The target was a ribbon-helix-helix protein of the CopG family from the Terrabacteria group, possibly a single domain of it. Its binding site was mostly helical, with some strand and loop at the edges, and mixed acidic side chains with tryptophans and alanines.

Target sequence: MDRKSQAPVSTRYPSDTLKRLDRRARTEGHSRSMLIQRYVAEGIEMDEHPGIVFRSGPAGRRPGLVSGADVWEVVAVHRSFDDIERTADWLDQSASAIEAALRYYEAHRAEIDEWIQRNEEAAEAAERVARAQQAAS

Starting minibinder, 72 residues: MEYISISEVIEELTPLLKALKSKGPNESVEEAKRKLKRALRWLRRQASREDEKYVPSHPFRIYIPDVVEVLQ

Predicted structure:
């Protein structure tokens, strides 16, 4: 397939599963189809990347460590220390957890780089507001 | 890569944590407090080790947006 190839897949679900999907879709403001696609993709990623989970928050759906740090956070800190042990110490994580996040990053660079960029832009915006407030006083 | 002394970072972060502790509890405040407490604990461990005086500033900068937002 040279551009895009998608074949529809029909799957039957127990009725209580569909009810739970619909409830979650309504709560999160998503379609049933979108949640199915998300959960299938995330399930595959978690099987391929032991120790990675997915969490929702105000900024969106993101990968992170079971123990709490987000993958983008690990990558950003690791860029500063360039040392797995120092990164693990900083985040209060095991070295193996840091390695798992870095392996996820290597497979998902664009996604994680976007998270880091959004954080950098938010930090710059906060500094601009502080400067403007000082100049106005 | 910008570097900052351990004592300077502790002096900058300690008042922010105090301000967060004066806020009423909510999920965003507690998350910001947890991040600053972790950073301060780490910095104090570095201060007790031989030959560590300066650290990269960037790992502390990544938490500033969350702290500023909840303190406004």
């Amino acid at each position: 397939m040279d551009r895009k190839s998608q074949a529809p897949v029909s799957t039957r679900y127990p009725s209580d599963t569909l009810k739970r999907l619909d409830r979650r879709a309504r709560t999160e403001g998503h379609s049933r189809s979108m949640l199915i696609q998300r959960y299938v993709a995330e399930g595959i990623e978690m099987d391929e990347h032991p120790g990675i989970v997915f969490r929702s928050g105000p900024a969106g759906r993101r990968p992170g460590l079971v123990s709490g740090a987000d993958v983008w956070e690990v990558v950003a800190v690791h860029r500063s220390f360039d040392d797995i042990e120092r990164t693990a110490d900083w985040l209060d994580q095991s070295a193996s957890a840091i390695e798992a996040a870095l392996r996820y990053y290597e497979a998902h660079r664009a996604e994680i780089d976007e998270w880091i960029q959004r954080n950098e832009e938010a930090a710059e915006a906060a500094e601009r507001v502080a400067r403007a407030q000082q100049a106005a006083s | 890569m910008e570097y900052i002394s351990i004592s300077e970072v502790i002096e900058e972060l300690t008042p922010l944590l105090k301000a967060l502790k004066s806020k009423g509890p909510n999920e965003s405040v507690e998350e910001a407090k947890r991040k600053l407490k972790r950073a301060l604990r780490w910095l104090r461990r570095q201060a007790s080790r031989e030959d560590e005086k300066y650290v990269p500033s960037h790992p502390f900068r990544i938490y500033i947006p969350d702290v500023v937002e909840v303190l406004q």

None of these binders was made or tested, and every structure and binding effect described here was computed.

Trial 1 introduced V55I+V68Y into the starting design and was predicted to diminish binding. Binder position 55, in a strand, had no lasting target contact with either side chain. In helix 3, V68 had rested on the target's A126, and tyrosine reached A130 as well. The contacts did not explain the loss, and the starting design remained the running best.

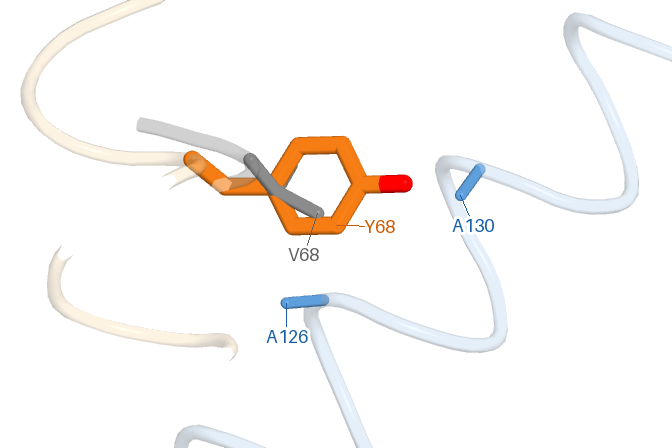
V68Y beside target A126 and A130, with the old side chain gray, the new one orange and target residues blue. Here and below, any dashes link polar atoms that lie close in one sampled model; only those that persist from model to model count as bonds in the text.

In trial 2, S28D+D66I was predicted to be helpful. Neither position had touched the target consistently, but now D28 in helix 2 lay against the target's P58, and I66 in helix 3 against its W72. Isoleucine plausibly suited that aromatic surface better than a charged aspartate. Binder E31 and K35 gained salt bridges to target R62 and E73, respectively, although E31 also approached the like-charged D70 and binder V68 lost its contact. Both mutations entered the running best.

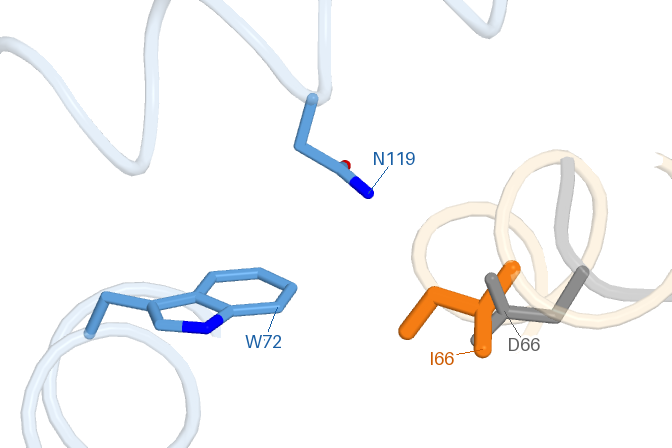
D66I with target W72 and N119.

With P65G+V68Y, trial 3 was predicted to bind more tightly. Binder P65 had sat on the target's A122 and A123, which glycine only grazed, while Y68 spread across target A122, A125, A126 and V129. Binder E69 also gained a salt bridge to target R118. Since V68Y had been part of a losing pair earlier, context seemed to matter: removing proline may have let the ring settle onto the alanine-rich helix. Both mutations were carried forward.

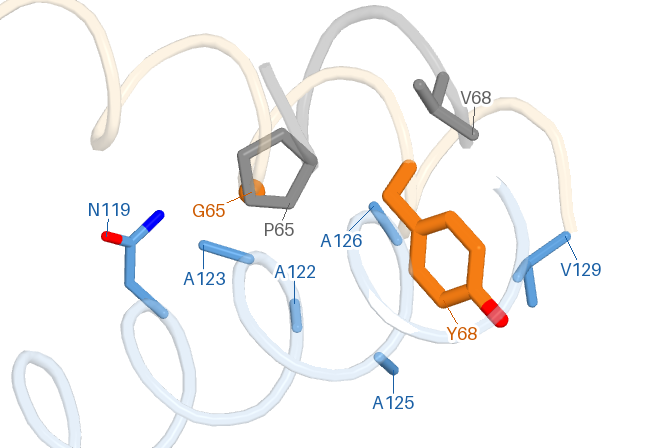
P65G+V68Y with target N119, A122, A123, A125, A126 and V129.

Trial 4, K35H, was predicted to be very harmful. From helix 2, the lysine had formed salt bridges with the target's D70 and E73, whereas histidine kept only a hydrogen bond to E73. Shorter and mostly neutral, it was probably a poor match for this acidic pair. K35 was retained.

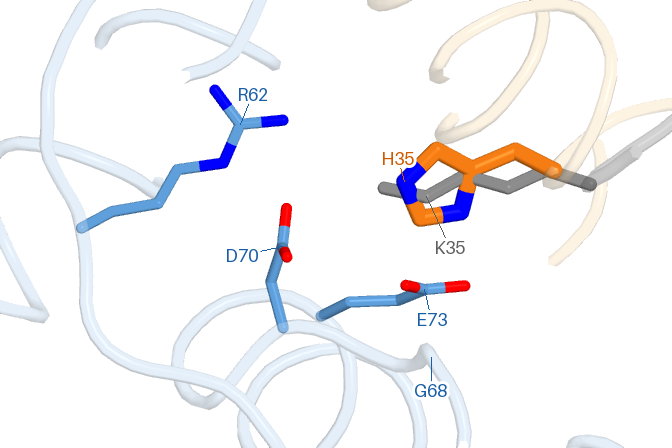
K35H with target R62, G68, D70 and E73.

The R38N+R61M design of trial 5 was predicted to bind more weakly. Binder R38, in helix 2, had paired with target E73 and leaned on L91, and asparagine did neither. In helix 3, R61 had formed a salt bridge with target E127, while methionine merely brushed N119 and A123. Losing positive charge against an acidic surface was a likely cause, though the blame could not be divided. Neither mutation was kept.

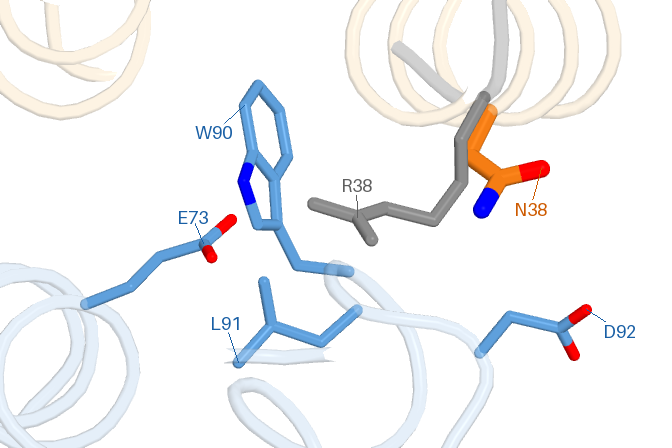
R38N with target E73, W90, L91 and D92.

In trial 6, D28F+Y63G was predicted to diminish binding severely. The binder could no longer be placed reliably, so its new contacts were unknown. Previously, D28 had touched the target's P58, and Y63 in helix 3 had hydrogen-bonded to target E73 while resting on W90. Glycine could supply neither hydroxyl nor ring, but the bulky phenylalanine might also have interfered. The pair was dropped.

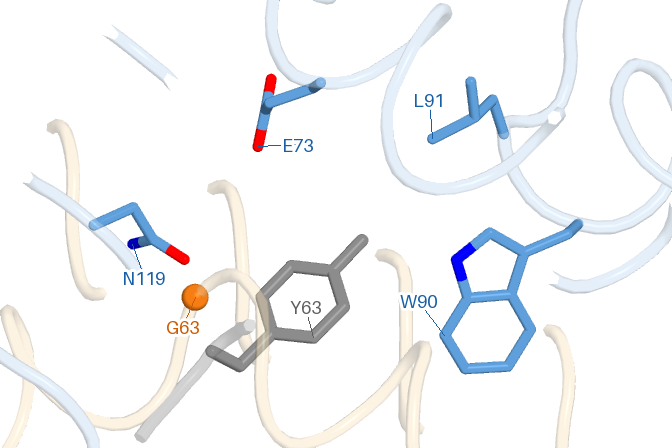
Y63G with target E73, W90, L91 and N119.

Trial 7 combined F60L+Y68I and was predicted to bind far more weakly. Binder F60, in helix 3, had lain against the target's W90, and leucine lost that contact. Isoleucine at 68 kept only target A126 from the patch that tyrosine had covered. Both changes replaced a broad ring with a smaller side chain, which probably left too little surface buried. The running best stood.

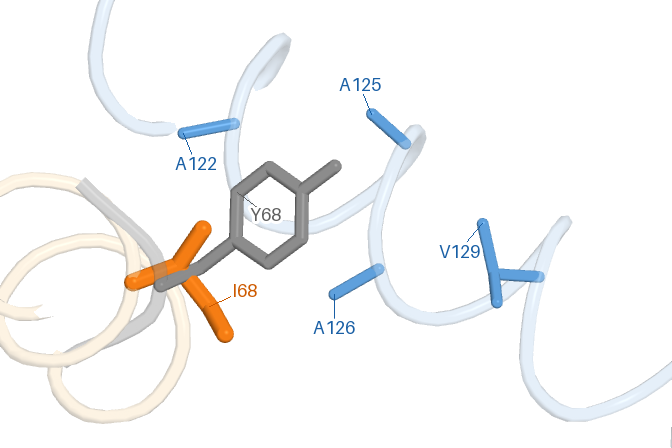
Y68I with target A122, A125, A126 and V129.

For K35Y, in trial 8, the prediction was a large loss of binding. Tyrosine hydrogen-bonded to the target's D70 and lay against E73, but lysine's salt bridges were gone. Together with the histidine result, this suggested that the acidic pair needed a positive charge and that hydrogen bonding was no substitute. Lysine stayed.

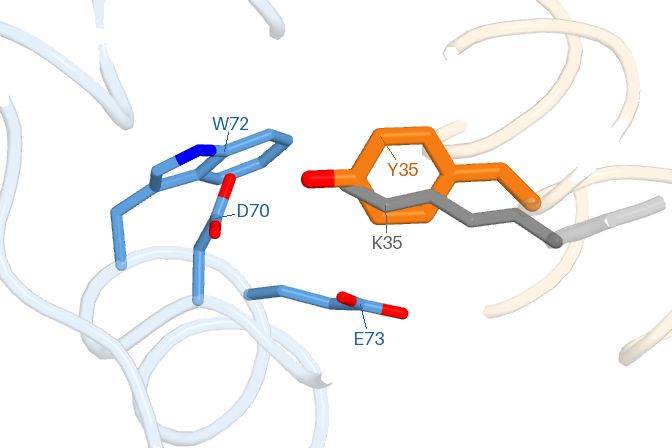
K35Y with target D70, W72 and E73.

Trial 9, K35L+I62V, was predicted to be highly harmful, and it yielded no trustworthy binding arrangement. Binder I62, in helix 3, had nestled among the target's W72, A76 and V77, with a backbone hydrogen bond to N119. Valine might have filled that space less well, but the loss of K35's charge could have been enough by itself. Both mutations were discarded.

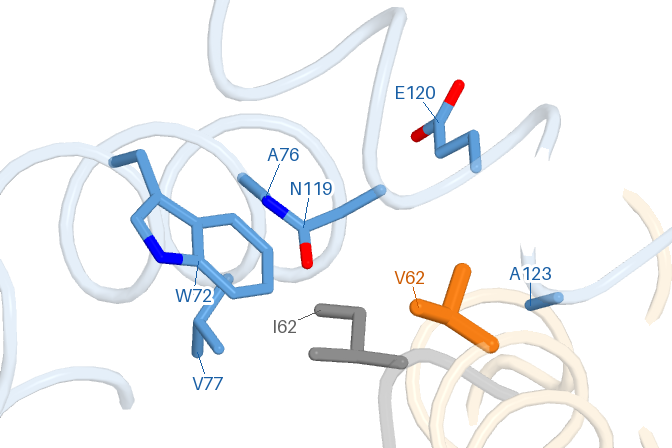
I62V with target W72, A76, V77, N119, E120 and A123.

H58S+Y68W, in trial 10, was predicted to be harmless but no improvement. Serine in the binder's helix 3 preserved histidine's hydrogen bond to target S80, and tryptophan covered the same target A122, A125, A126 and V129 as tyrosine. A different hydrogen-bonding group and a different large ring apparently did the same jobs. The running best was unchanged.

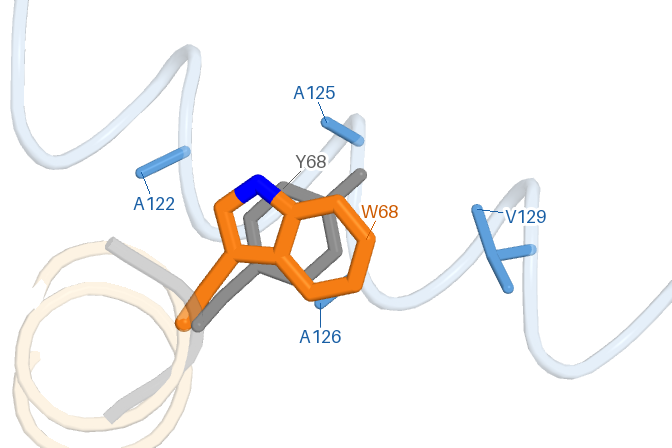
Y68W with target A122, A125, A126 and V129.

Trial 11 made H58N+Y68P and was predicted to diminish binding. Asparagine lost the hydrogen bond to target S80, and proline gave up the alanine-rich patch except for a glancing touch on A126. The binder's neighboring E69 also lost its salt bridge to target R118. Proline may have distorted the helix as well as removing the ring, though its effect was not isolated. Neither change was adopted.

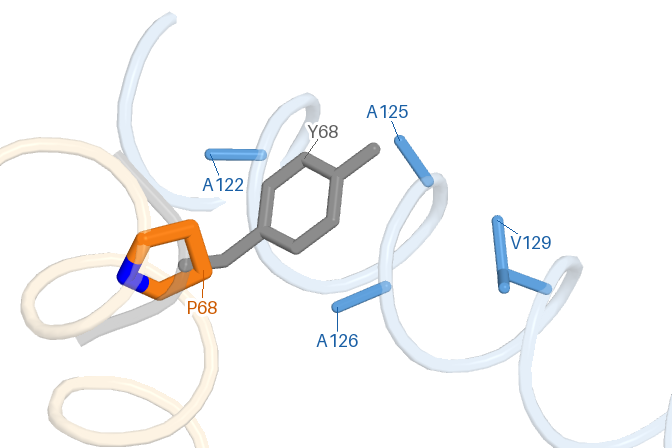
Y68P with target A122, A125, A126 and V129.

In trial 12, R45H+R61K was predicted to leave binding about the same. Binder R45, in helix 2, had formed a salt bridge with target D89, and histidine made no lasting contact. Lysine at 61 lost the bridge to target E127 and only skimmed A123. These bridges therefore seemed dispensable, which hinted that R38N had mattered more in trial 5, although lysine, unlike methionine, preserved the charge. Both arginines stayed.

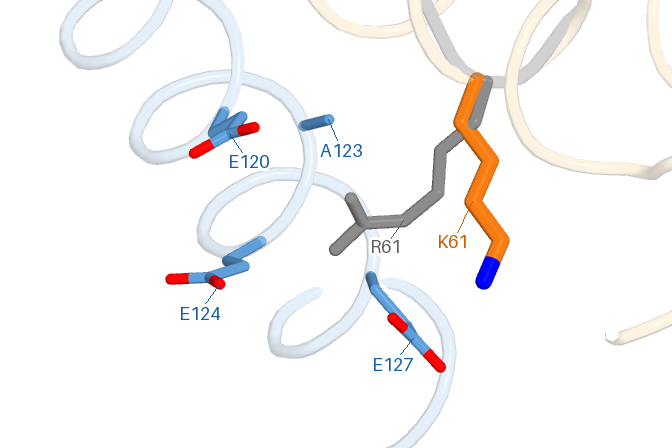
R61K with target E120, A123, E124 and E127.

The G65I+I66L design of trial 13 was predicted to bind much more weakly, with no dependable placement on the target. Binder G65 had sat close to target N119, A122 and A123, so a branched side chain might have crowded that helix. Leucine might also have fitted target W72 differently from I66. The pair was rejected.

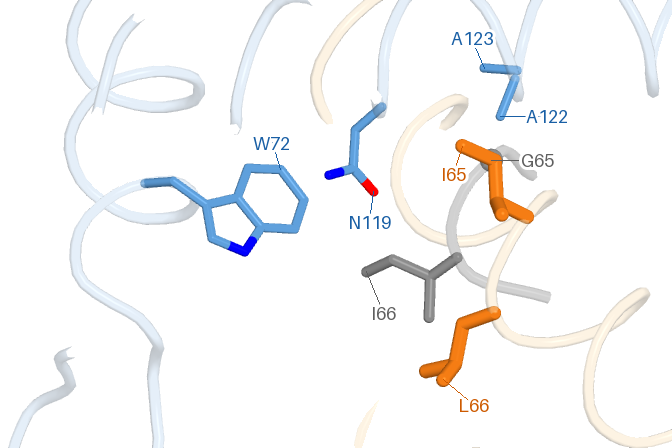
G65I+I66L with target W72, N119, A122 and A123.

Trial 14, D28N+W42Y, was predicted to be essentially neutral. Asparagine touched the target's P58 as aspartate had, suggesting that the charge was unnecessary. In binder helix 2, tyrosine lost W42's hydrogen bond to target D89 but still rested on D89 and W90, so the ring probably mattered more than the bond. The running best was retained.

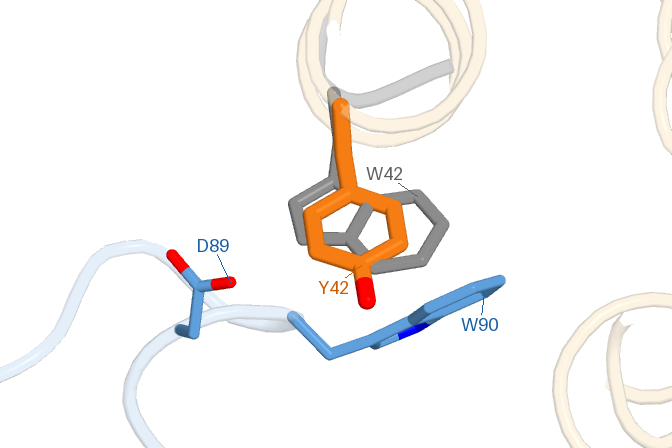
W42Y with target D89 and W90.

In trial 15, P59L was predicted to boost binding greatly. The proline, in binder helix 3, had contacted the target's S80, F81 and W90, and leucine kept these while reaching V77. Binder L43 gained contact with target W90 and binder P56 with S80, while binder F60 came away from W90. The longer side chain probably filled this hydrophobic hollow more completely. L59 joined the running best.

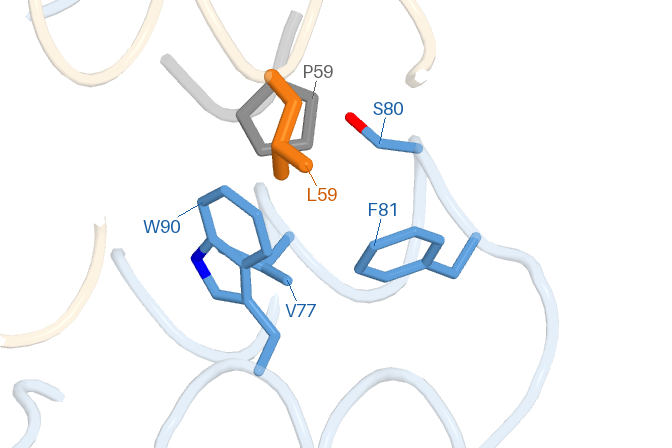
P59L with target V77, S80, F81 and W90.

I66Q, in trial 16, was predicted to be strongly harmful. Glutamine still lay against the target's W72, but binder A39 lost contact with target W90, and binder Y63 lost its hydrogen bond to target E73. A flexible polar side chain was probably a poorer partner for the tryptophan, and the fit seemed to loosen elsewhere too. I66 was kept.

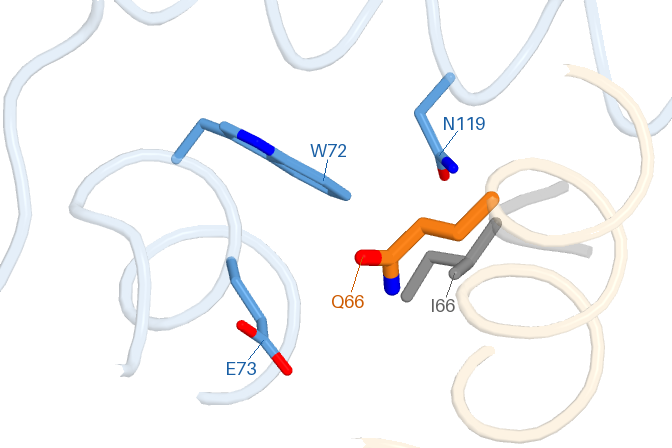
I66Q with target W72, E73 and N119.

Trial 17, E27S, was predicted to be harmless, with no clear gain. The glutamate in binder helix 2 had scarcely reached the target's S56, and serine made similarly faint contact with target P58. This position at the rim appeared to contribute little, and the mutation was not carried forward.

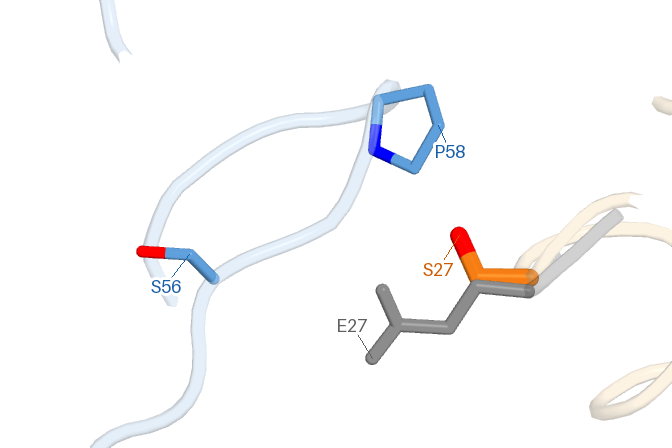
E27S with target S56 and P58.

With M1L+L59A, trial 18 was predicted to bind more weakly. Binder M1, in a loop, had only grazed target S80, and leucine made no lasting contact. Alanine at 59 still touched target F81 and W90 and made a backbone hydrogen bond to S80, but like the original proline it missed V77. The binder's A39 contact with W90 and Y63 bond to E73 also disappeared. An underfilled hollow was the likelier cause, and both mutations were dropped.

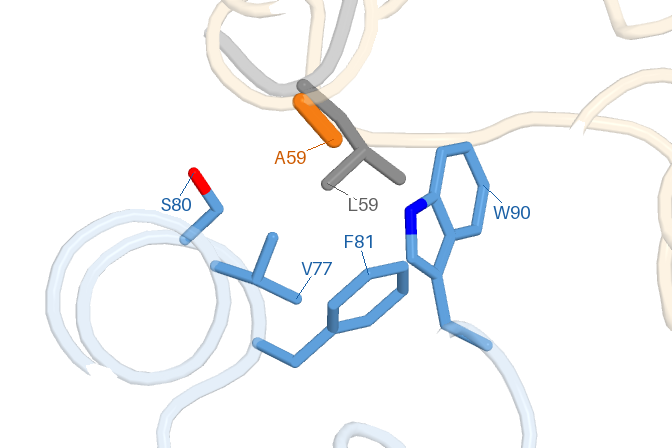
L59A with target V77, S80, F81 and W90.

The best design overall came from trial 15 and carried S28D+P59L+P65G+D66I+V68Y. It was predicted to bind far more tightly than the starting design, with a confidently modelled interface.

Final sequence: MEYISISEVIEELTPLLKALKSKGPNEDVEEAKRKLKRALRWLRRQASREDEKYVPSHLFRIYIGIVYEVLQ

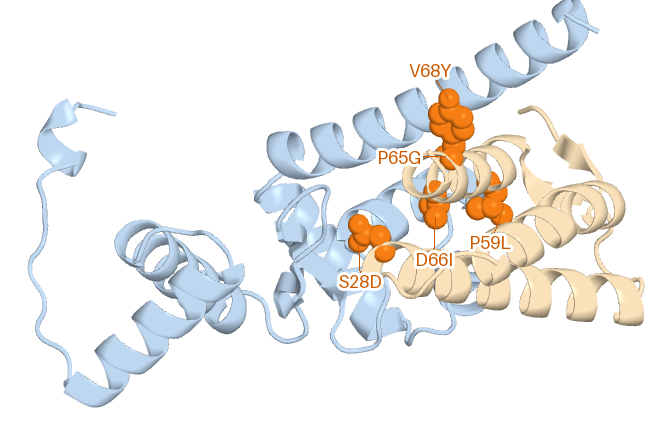
The whole final complex, with the target pale blue, the binder pale orange and side chains that differ from the start shown as orange spheres.

For this target, the predictions most clearly favored leucine at binder position 59 in the hollow formed by target V77, S80, F81 and W90, isoleucine at 66 against target W72, and lysine at 35 between target D70 and E73. Each was supported by a single mutation, and proline at 59, glutamine at 66 and uncharged replacements at 35 all fared much worse.

Paired mutations gave less certain guidance. They favored a large aromatic at binder 68 over the target's alanine-rich helix, glycine at 65, an aromatic at 42 against target W90, and a hydrogen-bond partner for target S80 at 58. They also argued for keeping binder R38, F60, I62 and Y63, and for avoiding a branched side chain at 65 or isoleucine or proline at 68. Binder positions 27, 45 and 61 tolerated the mild substitutions tried, as did 28 with asparagine. Overall, the predictions favored close nonpolar packing around the target's tryptophans, with a positive charge held at its acidic pair.